# Redesigning a minibinder against a putative xylanase/chitin deacetylase

The target is a putative xylanase/chitin deacetylase from Acidobacteriota.

Target sequence: MNALFDVGVGAAAVGLLAGGYAYAANWPTSQIFGRTLIAGPDSTDGTHTVALTYDDGPSPRNTSALLDLLAEHRAHATFFLIGEHVRKHPELARRVVAGGHAIGNHTTMHPNLRKKSDARVREELTACQKTIEDTLGVSPVLFRPPYGARRPGVLRIARSLGLTPVMWNVTAHDWGTIGATAIQARVDKGLHANAKRCVASNVLLHDASHLDGAEPASRADTLIVTRTLLERDGLRFVTPLAWLEQSNRAL

Starting binder: MKELYDLVEKLAKKYGVDPYYIIGMMLFFLFMRSEESAENGEDLTEEDFMEDFEYMVKSYYAN

A model of the two together, with the target as the first chain:
């Protein structure tokens, strides 16, 4: 047995443990670290139920166009807002509320909460909550962790603030450079899989980018994909608020 | 199998870890995704597995 094989086995064993933690902390549907709201049951009337959710807004270049598009189709979506973006664009954030869309807390500065102390997690959520309440006159009951990243303490703190952690079961990858056709194919695959299982779809999209390292890809692809979905027959659009009672009863 | 090997080497280089460390993470993810796929009546393709694994690893290392 050579030394390279022994070193490789040792690294693989440590990798297995890291994989377990990464799955628990980052895989969108994992419940290992605690319950999160993903989606409810699908309809029984032959339509497929979809929640369109948008992280990181508001952003003047993209959120305005998205709101116009949603209003054109009389559809409602869900926006997980970054506190600093609400502060910088308060009138645009007010348009989200005026449009009848659901609002969620997406922290103040979009840090990876898994890597932060409990004190910093509470500060990020509480400050974002206050900014949204002061600016918009609403108190969100939904929270989505930046990057989907969580640990048991993050989920516990969010609930102590009256916030339900919301994940997703369809990942569009609309923040990348893959183009609208590839994004649509990813979304369609997720919708099909969920419909086959009789589970509604919670679709992760983005109408903005967070701070440093803003994505080079335009959010125009997000708008193209959104329009395609809104124009498609056989879809019913809801917000995750429709599923809150089911999440609460799991206790 | 060239695509899986290339993915392992890519992620190992990007995050500065041993390729066998990535293989270990991949083994765990394979077990979980295979069980989930079987429970849901889904066919887990190599392409689906690779996309899902890469996404999870990137999310794990996100700042």
């Amino acid at each position: 047995m050579n030394a390279l094989f022994d070193v490789g086995v040792g690294a693989a064993a440590v990798g297995l443990l890291a994989g377990g933690y990464a799955y628990a902390a980052n895989w969108p549907t994992s419940q290992i670290f605690g319950r999160t709201l993903i989606a409810g049951p699908d309809s029984t009337d032959g339509t497929h139920t979809v929640a369109l959710t948008y992280d990181d807004g508001p952003s003047p270049r993209n959120t305005s166009a998205l709101l116009d598009l949603l209003a054109e189709h009389r559809a409602h979506a869900t926006f997980f807002l970054i506190g600093e973006h609400v502060r910088k664009h308060p009138e645009l954030a007010r348009r989200v509320v005026a449009g009848g869309h659901a609002i969620g807390n997406h922290t103040t500065m979009h840090p990876n909460l898994r890597k932060k102390s409990d004190a910093r997690v509470r500060e990020e959520l509480t400050a974002c909550q206050k900014t949204i309440e002061d600016t918009l006159g609403v108190s969100p009951v939904l929270f989505r962790p930046p990057y989907g990243a969580r640990r048991p303490g993050v989920l516990r703190i969010a609930r102590s603030l009256g916030l339900t952690p919301v994940m997703w079961n369809v990942t569009a990858h609309d923040w990348g450079t893959i183009g609208a056709t590839a994004i649509q194919a990813r979304v369609d695959k997720g919708l099909h899989a969920n419909a086959k299982r009789c589970v509604a779809s919670n679709v992760l999209l983005h109408d903005a980018s967070h701070l440093d390292g803003a994505e080079p890809a335009s959010r125009a692809d997000t708008l193209i994909v959104t329009r395609t979905l809104l124009e498609r027959d056989g879809l019913r659009f809801v917000t995750p608020l429709a599923w809150l009672e089911q999440s609460n009863r799991a206790l | 199998m060239k695509e899986l090997y290339d993915l392992v080497e890519k992620l190992a280089k990007k995050y500065g870890v041993d390729p066998y460390y990535i293989i270990g993470m991949m083994l765990f993810f394979l077990f979980m995704r295979s069980e989930e796929s079987a429970e849901n009546g889904e066919d887990l393709t190599e392409e689906d597995f690779m996309e899902d694994f890469e996404y999870m690893v990137k999310s794990y290392y996100a700042n």

All structures and binding outcomes here are a computer model's predictions, not measurements.

## E51M and Y60F

Substituting E51M and Y60F in the binder's third helix is predicted to improve binding. E51 forms a salt bridge with target R186, whereas M51 lies against target H173, I178 and R186, and binder D48 and D52 take over pairing with the arginine. F60 keeps the tyrosine's contacts with target Y21, A22 and R114. The methionine's nonpolar packing is the likelier explanation, though it is not tested alone. This design becomes the current lead.

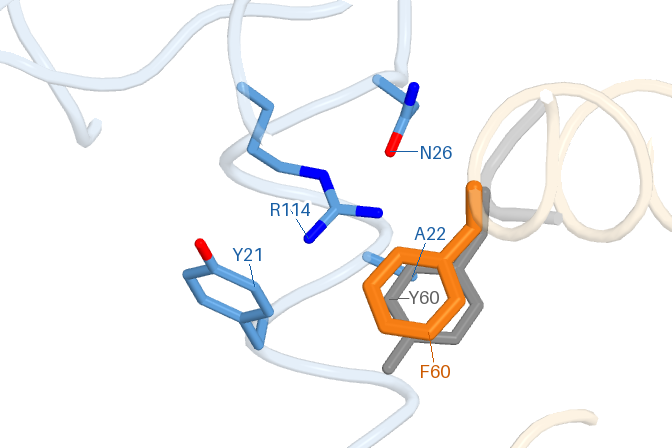
Y60F beside target Y21, A22, N26 and R114, with the old side chain in gray, the new one in orange and target residues in blue. Dashes in these pictures mark polar contacts in a single prediction; some don't hold up in repeat predictions, and the text doesn't count them.

## R33F and F60W

With R33F and F60W, the design scores below the current lead. F33, in the second helix, still touches target W27, and W60 keeps the phenylalanine's partners. However, binder M56 loses target A22 and Y23, and binder S59 stops packing against target N26. The larger tryptophan may displace its neighbors, outweighing contacts gained along the second helix.

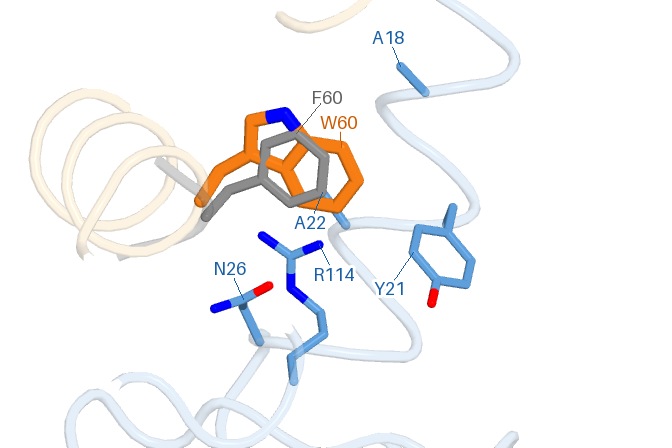
F60W among target A18, Y21, A22, N26 and R114.

## Y21A, F28V and D48N

Together, Y21A, F28V and D48N are predicted to impair binding severely. In the lead, binder Y21 covers target V14, G15 and A18, while binder F28 covers target L16, G19, G20 and Y23. Large rings probably suit this target helix because its glycines and alanines leave room to fill, and the smaller replacements reach much less of it. N48 also trades salt bridges with target R186 and K189 for a hydrogen bond to R186.

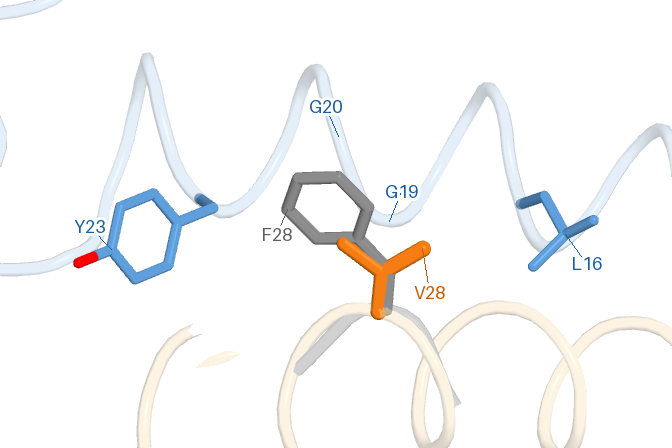
F28V facing target L16, G19, G20 and Y23.

## Y20V, M25T and N63W

The predicted effect of Y20V, M25T and N63W is strongly negative. Binder M25 lies across target G15, A18 and G19, with a backbone hydrogen bond to G15. Threonine, shorter and less suited to helices, retains only G19. Binder position 20 shifts from target G8 to A11, and the C-terminal residue moves its backbone hydrogen bond from target N112 to K115. Nearby contacts vanish too, suggesting a looser second helix.

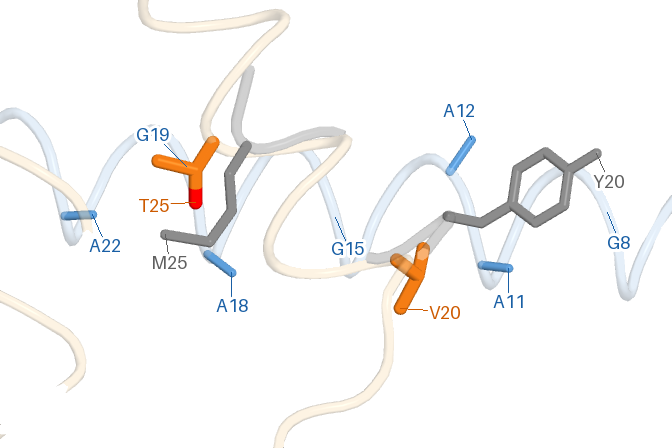
M25T and Y20V along target G8, A11, G15, A18 and G19.

## L27M, D48L and Y55E

The design carrying L27M, D48L and Y55E scores below the lead. L48 cannot form the aspartate's salt bridges to target R186 and K189. Binder Y55 rests against target W168 and W175, while E55 contacts H173 and W175, putting a charge where a ring probably fits better. Binder position 27 only grazes target L16 either way.

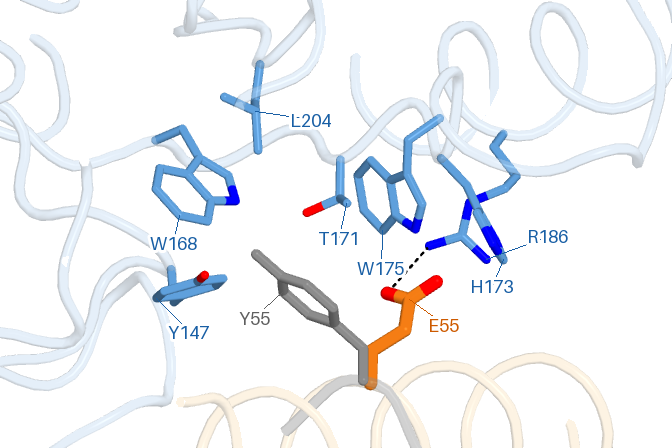
Y55E near target Y147, W168, H173, W175 and R186.

## G41P and E42D

G41P and E42D, in the loop between the binder's second and third helices, are predicted to be harmless. G41's backbone hydrogen bond to target K196 disappears, as does E42's contact with target A193. Binder N40 leaves target R197 and bonds to K196, which may compensate. With no gain, the lead stays.

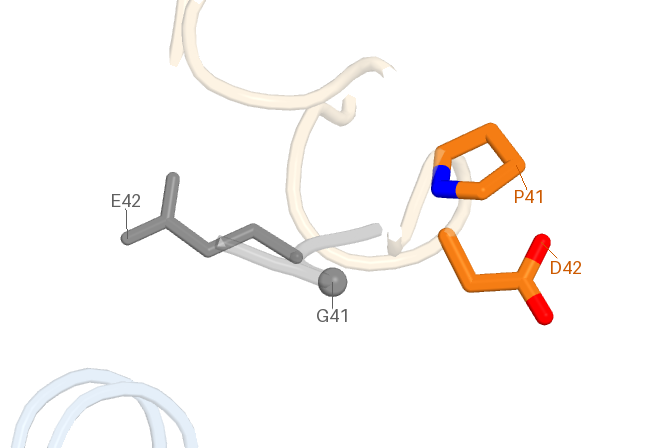
G41P and E42D, with the old binder overlaid on the new pose and no target residue close enough to draw.

## L27F and F60E

Combining L27F with F60E is predicted to impair binding. E60 gains a salt bridge with target R114 and hydrogen bonds to target N26 and K115, but loses the ring's packing against target Y21 and R114. Polar bonds must repay the cost of shedding water, so this may be a poor trade. F27 makes no lasting target contact.

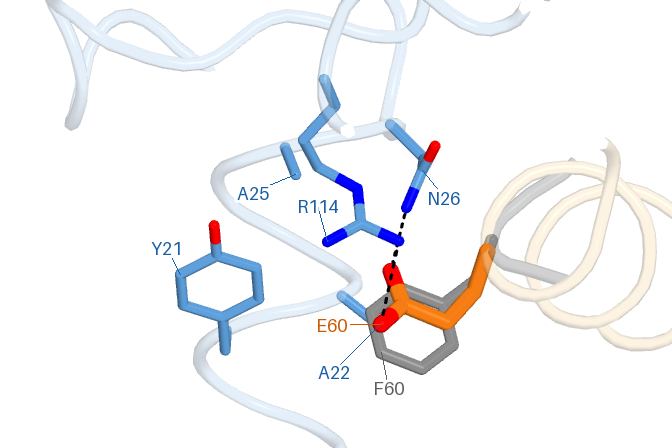
F60E beside target Y21, A22, A25, N26 and R114.

## R33K, L44D and T45K

For R33K, L44D and T45K, the predicted effect is negative. In the binder's loop, D44 adds a salt bridge to target K189, which position 45 still only brushes. K33 stays against target W27. Elsewhere, binder F29, N40 and D52 lose their packing with target Y23, R197 and W27, respectively, perhaps costing more than the new charge pair provides.

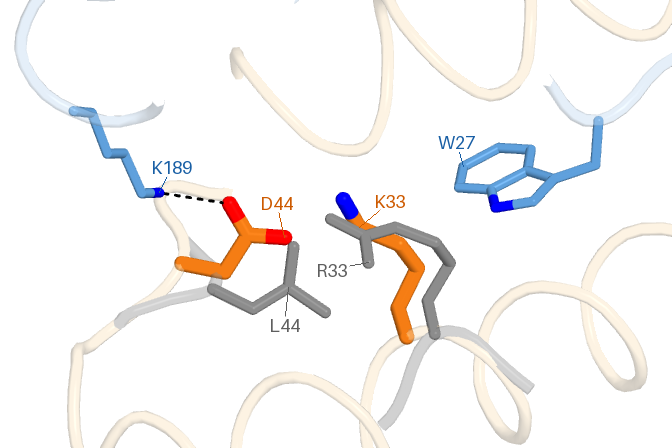
R33K and L44D with target W27 and K189.

## K13E and K58G

With K13E and K58G, the design scores about level with the lead and is not kept. These positions, in the binder's first and third helices, have no stable target contact before or after. A new hydrogen bond from binder S59 to the backbone of target Y147 brings no net predicted benefit.

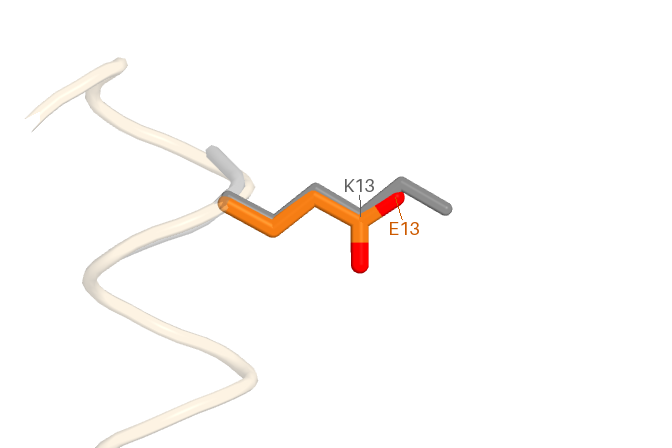
K13E, with no target residue near enough to show.

## L7I and Y20D

L7I and Y20D are jointly predicted to be harmful. Binder Y20 sits against target G8, whereas the shorter aspartate only skims target G8, A11 and A12. Position 7, in the first helix, has no stable target contact, but branched isoleucine could disturb the binder's own fold. Either substitution may be responsible.

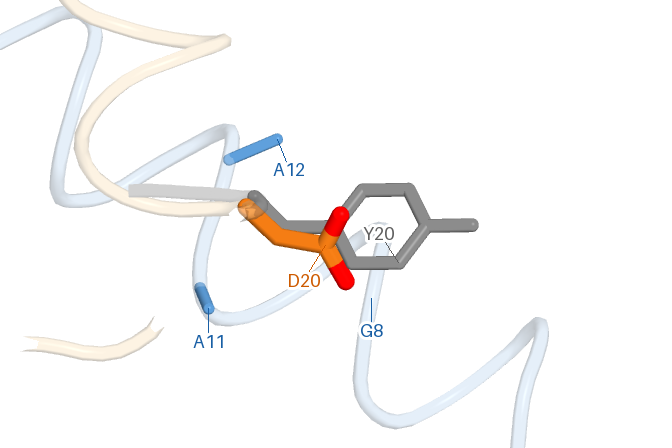
Y20D opposite target G8, A11 and A12.

## Y20Q and G24W

Introducing Y20Q and G24W gives a design that scores far below the lead. W24 packs against target V7, A12, G15 and L16, a surface the glycine hardly reaches. Yet binder M25 loses its backbone hydrogen bond to target G15, binder D18 loses target A11, and Q20 makes only glancing contacts. The tryptophan may wedge apart helices that glycine lets sit close together.

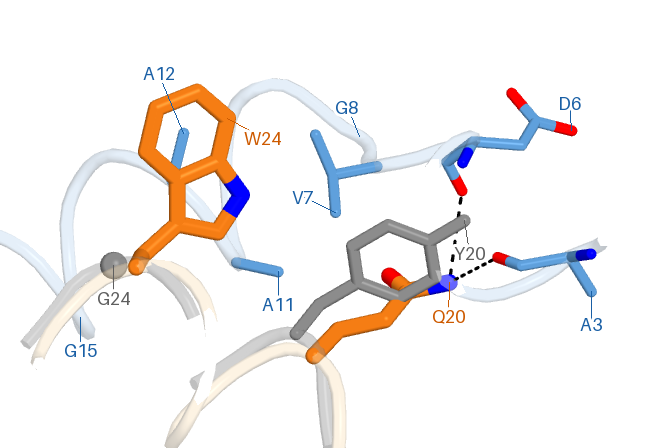
G24W and Y20Q along target V7, G8, A11, A12 and G15.

## R33A and D52F

R33A with D52F is predicted to be very harmful. In the lead, binder R33 and D52 both touch target W27, and D52 forms a salt bridge with target R186. Alanine lacks the arginine's reach, and phenylalanine replaces a charge with bulk. The new design cannot be placed reliably on the target, so these explanations remain conjecture.

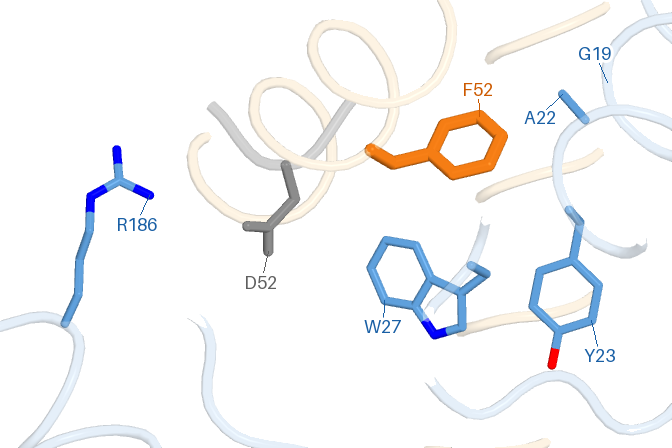
D52F with target G19, A22, Y23, W27 and R186.

## D18S and F60Y

The predicted effect of D18S and F60Y is neutral, leaving the lead unchanged. S18, in the loop before the second helix, touches target A11 more lightly than aspartate does. Y60 reproduces the phenylalanine's contacts. Either ring seems acceptable, which supports the idea that E51M drives the earlier gain.

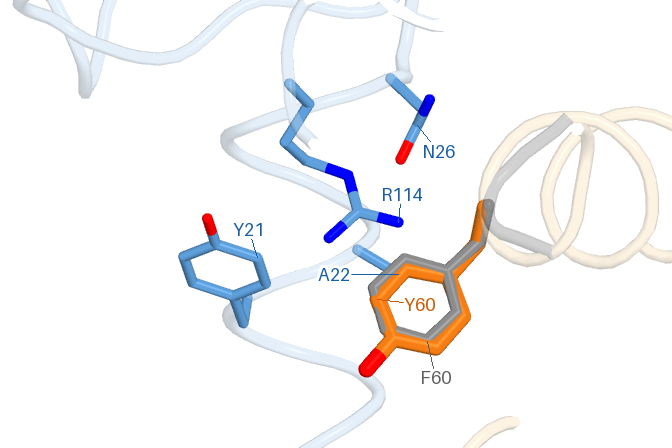
F60Y beside target Y21, A22, N26 and R114.

## M56L and K58Y

M56L and K58Y, both in the third helix, are predicted to be helpful. M56 contacts target A22 and Y23, while L56 fits against A22, N26 and W27. Y58 reaches target Y147, where the lysine has no stable partner, and binder S59 adds a hydrogen bond to target N26. Better nonpolar and aromatic packing plausibly explains the gain, and both substitutions join the current lead.

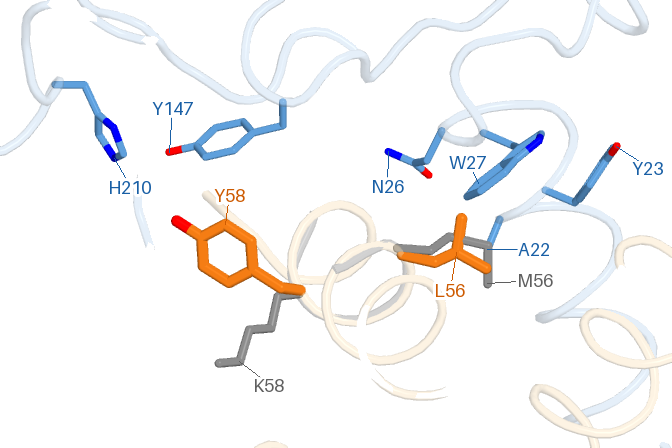
M56L and K58Y among target A22, Y23, N26, W27 and Y147.

## F29V, S59M and F60N

The combination of F29V, S59M and F60N is predicted to impair binding greatly. In the lead, binder F29 meets target Y23 and W27, binder S59 hydrogen-bonds to target N26 and N112, and binder F60 lies against target Y21, A22 and R114. Removing both rings and the serine hydroxyl probably strips away too much, though no trustworthy model of the complex emerges to confirm it.

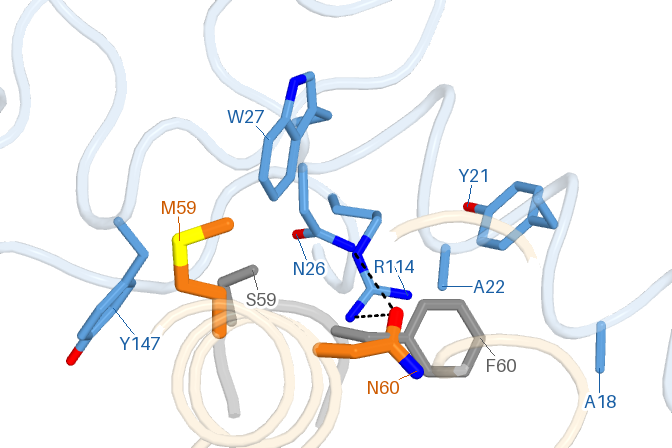
F60N and S59M near target Y21, A22, N26, R114 and Y147.

## Y20D, I22M and F31V

With Y20D, I22M and F31V in the second helix, the design scores above the lead and replaces it. D20 keeps the tyrosine's contact with target G8, and positions 22 and 31 have no stable target contact before or after, so local contacts do not explain the gain. Farther away, binder Y55 gains packing against target W168 and a hydrogen bond to the backbone of target Y147, perhaps through a shift within the binder. Since Y20D fares worse alongside L7I, the aspartate cannot simply take the credit.

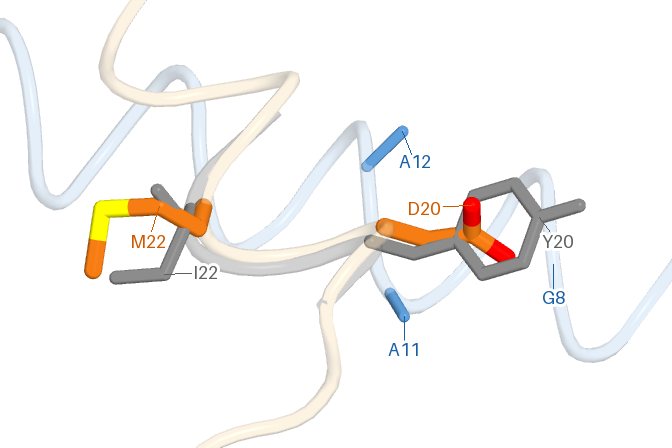
Y20D and I22M with target G8, A11 and A12.

## What this target wants from a binder

The best design carries Y20D, I22M, F31V, E51M, M56L, K58Y and Y60F. It scores far above the start, with a confidently predicted interface.

Final binder: MKELYDLVEKLAKKYGVDPDYMIGMMLFFLVMRSEESAENGEDLTEEDFMMDFEYLVYSFYAN

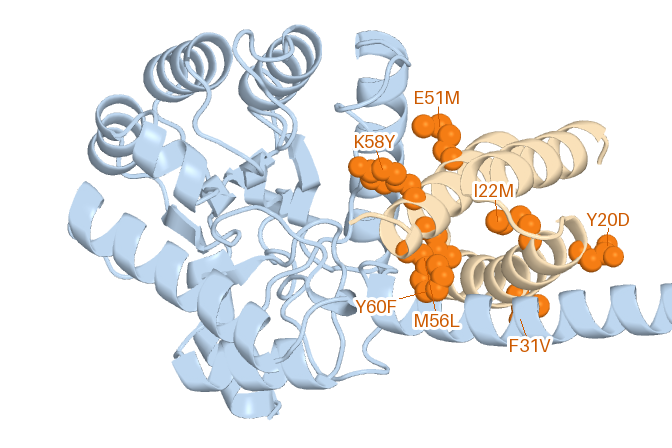
The whole final complex, with the target in pale blue, the binder in pale orange and side chains that differ from the start as orange spheres.

Every design changes several residues, so preferences at single positions are inferences. On the binder's second helix, the predictions favor large hydrophobic side chains at Y21, M25, F28 and F29, covering the target's glycine-rich helix and W27. They also favor keeping glycine at 24 and arginine at 33.

On the third helix, they favor acidic D48 and D52 facing the target's basic R186 and K189 patch, nonpolar M51 and L56, and a small polar S59. Rings suit binder positions 55, 58 and 60, with either phenylalanine or tyrosine at 60. Binder positions 13, 18, 41 and 42 appear tolerant of the substitutions tried.

The predictions argue against shrinking the hydrophobic anchors, adding bulk at 24, removing the charges at 48 and 52, or placing tryptophan, glutamate or asparagine at 60. In these designs, a new salt bridge does not appear to make up for lost packing.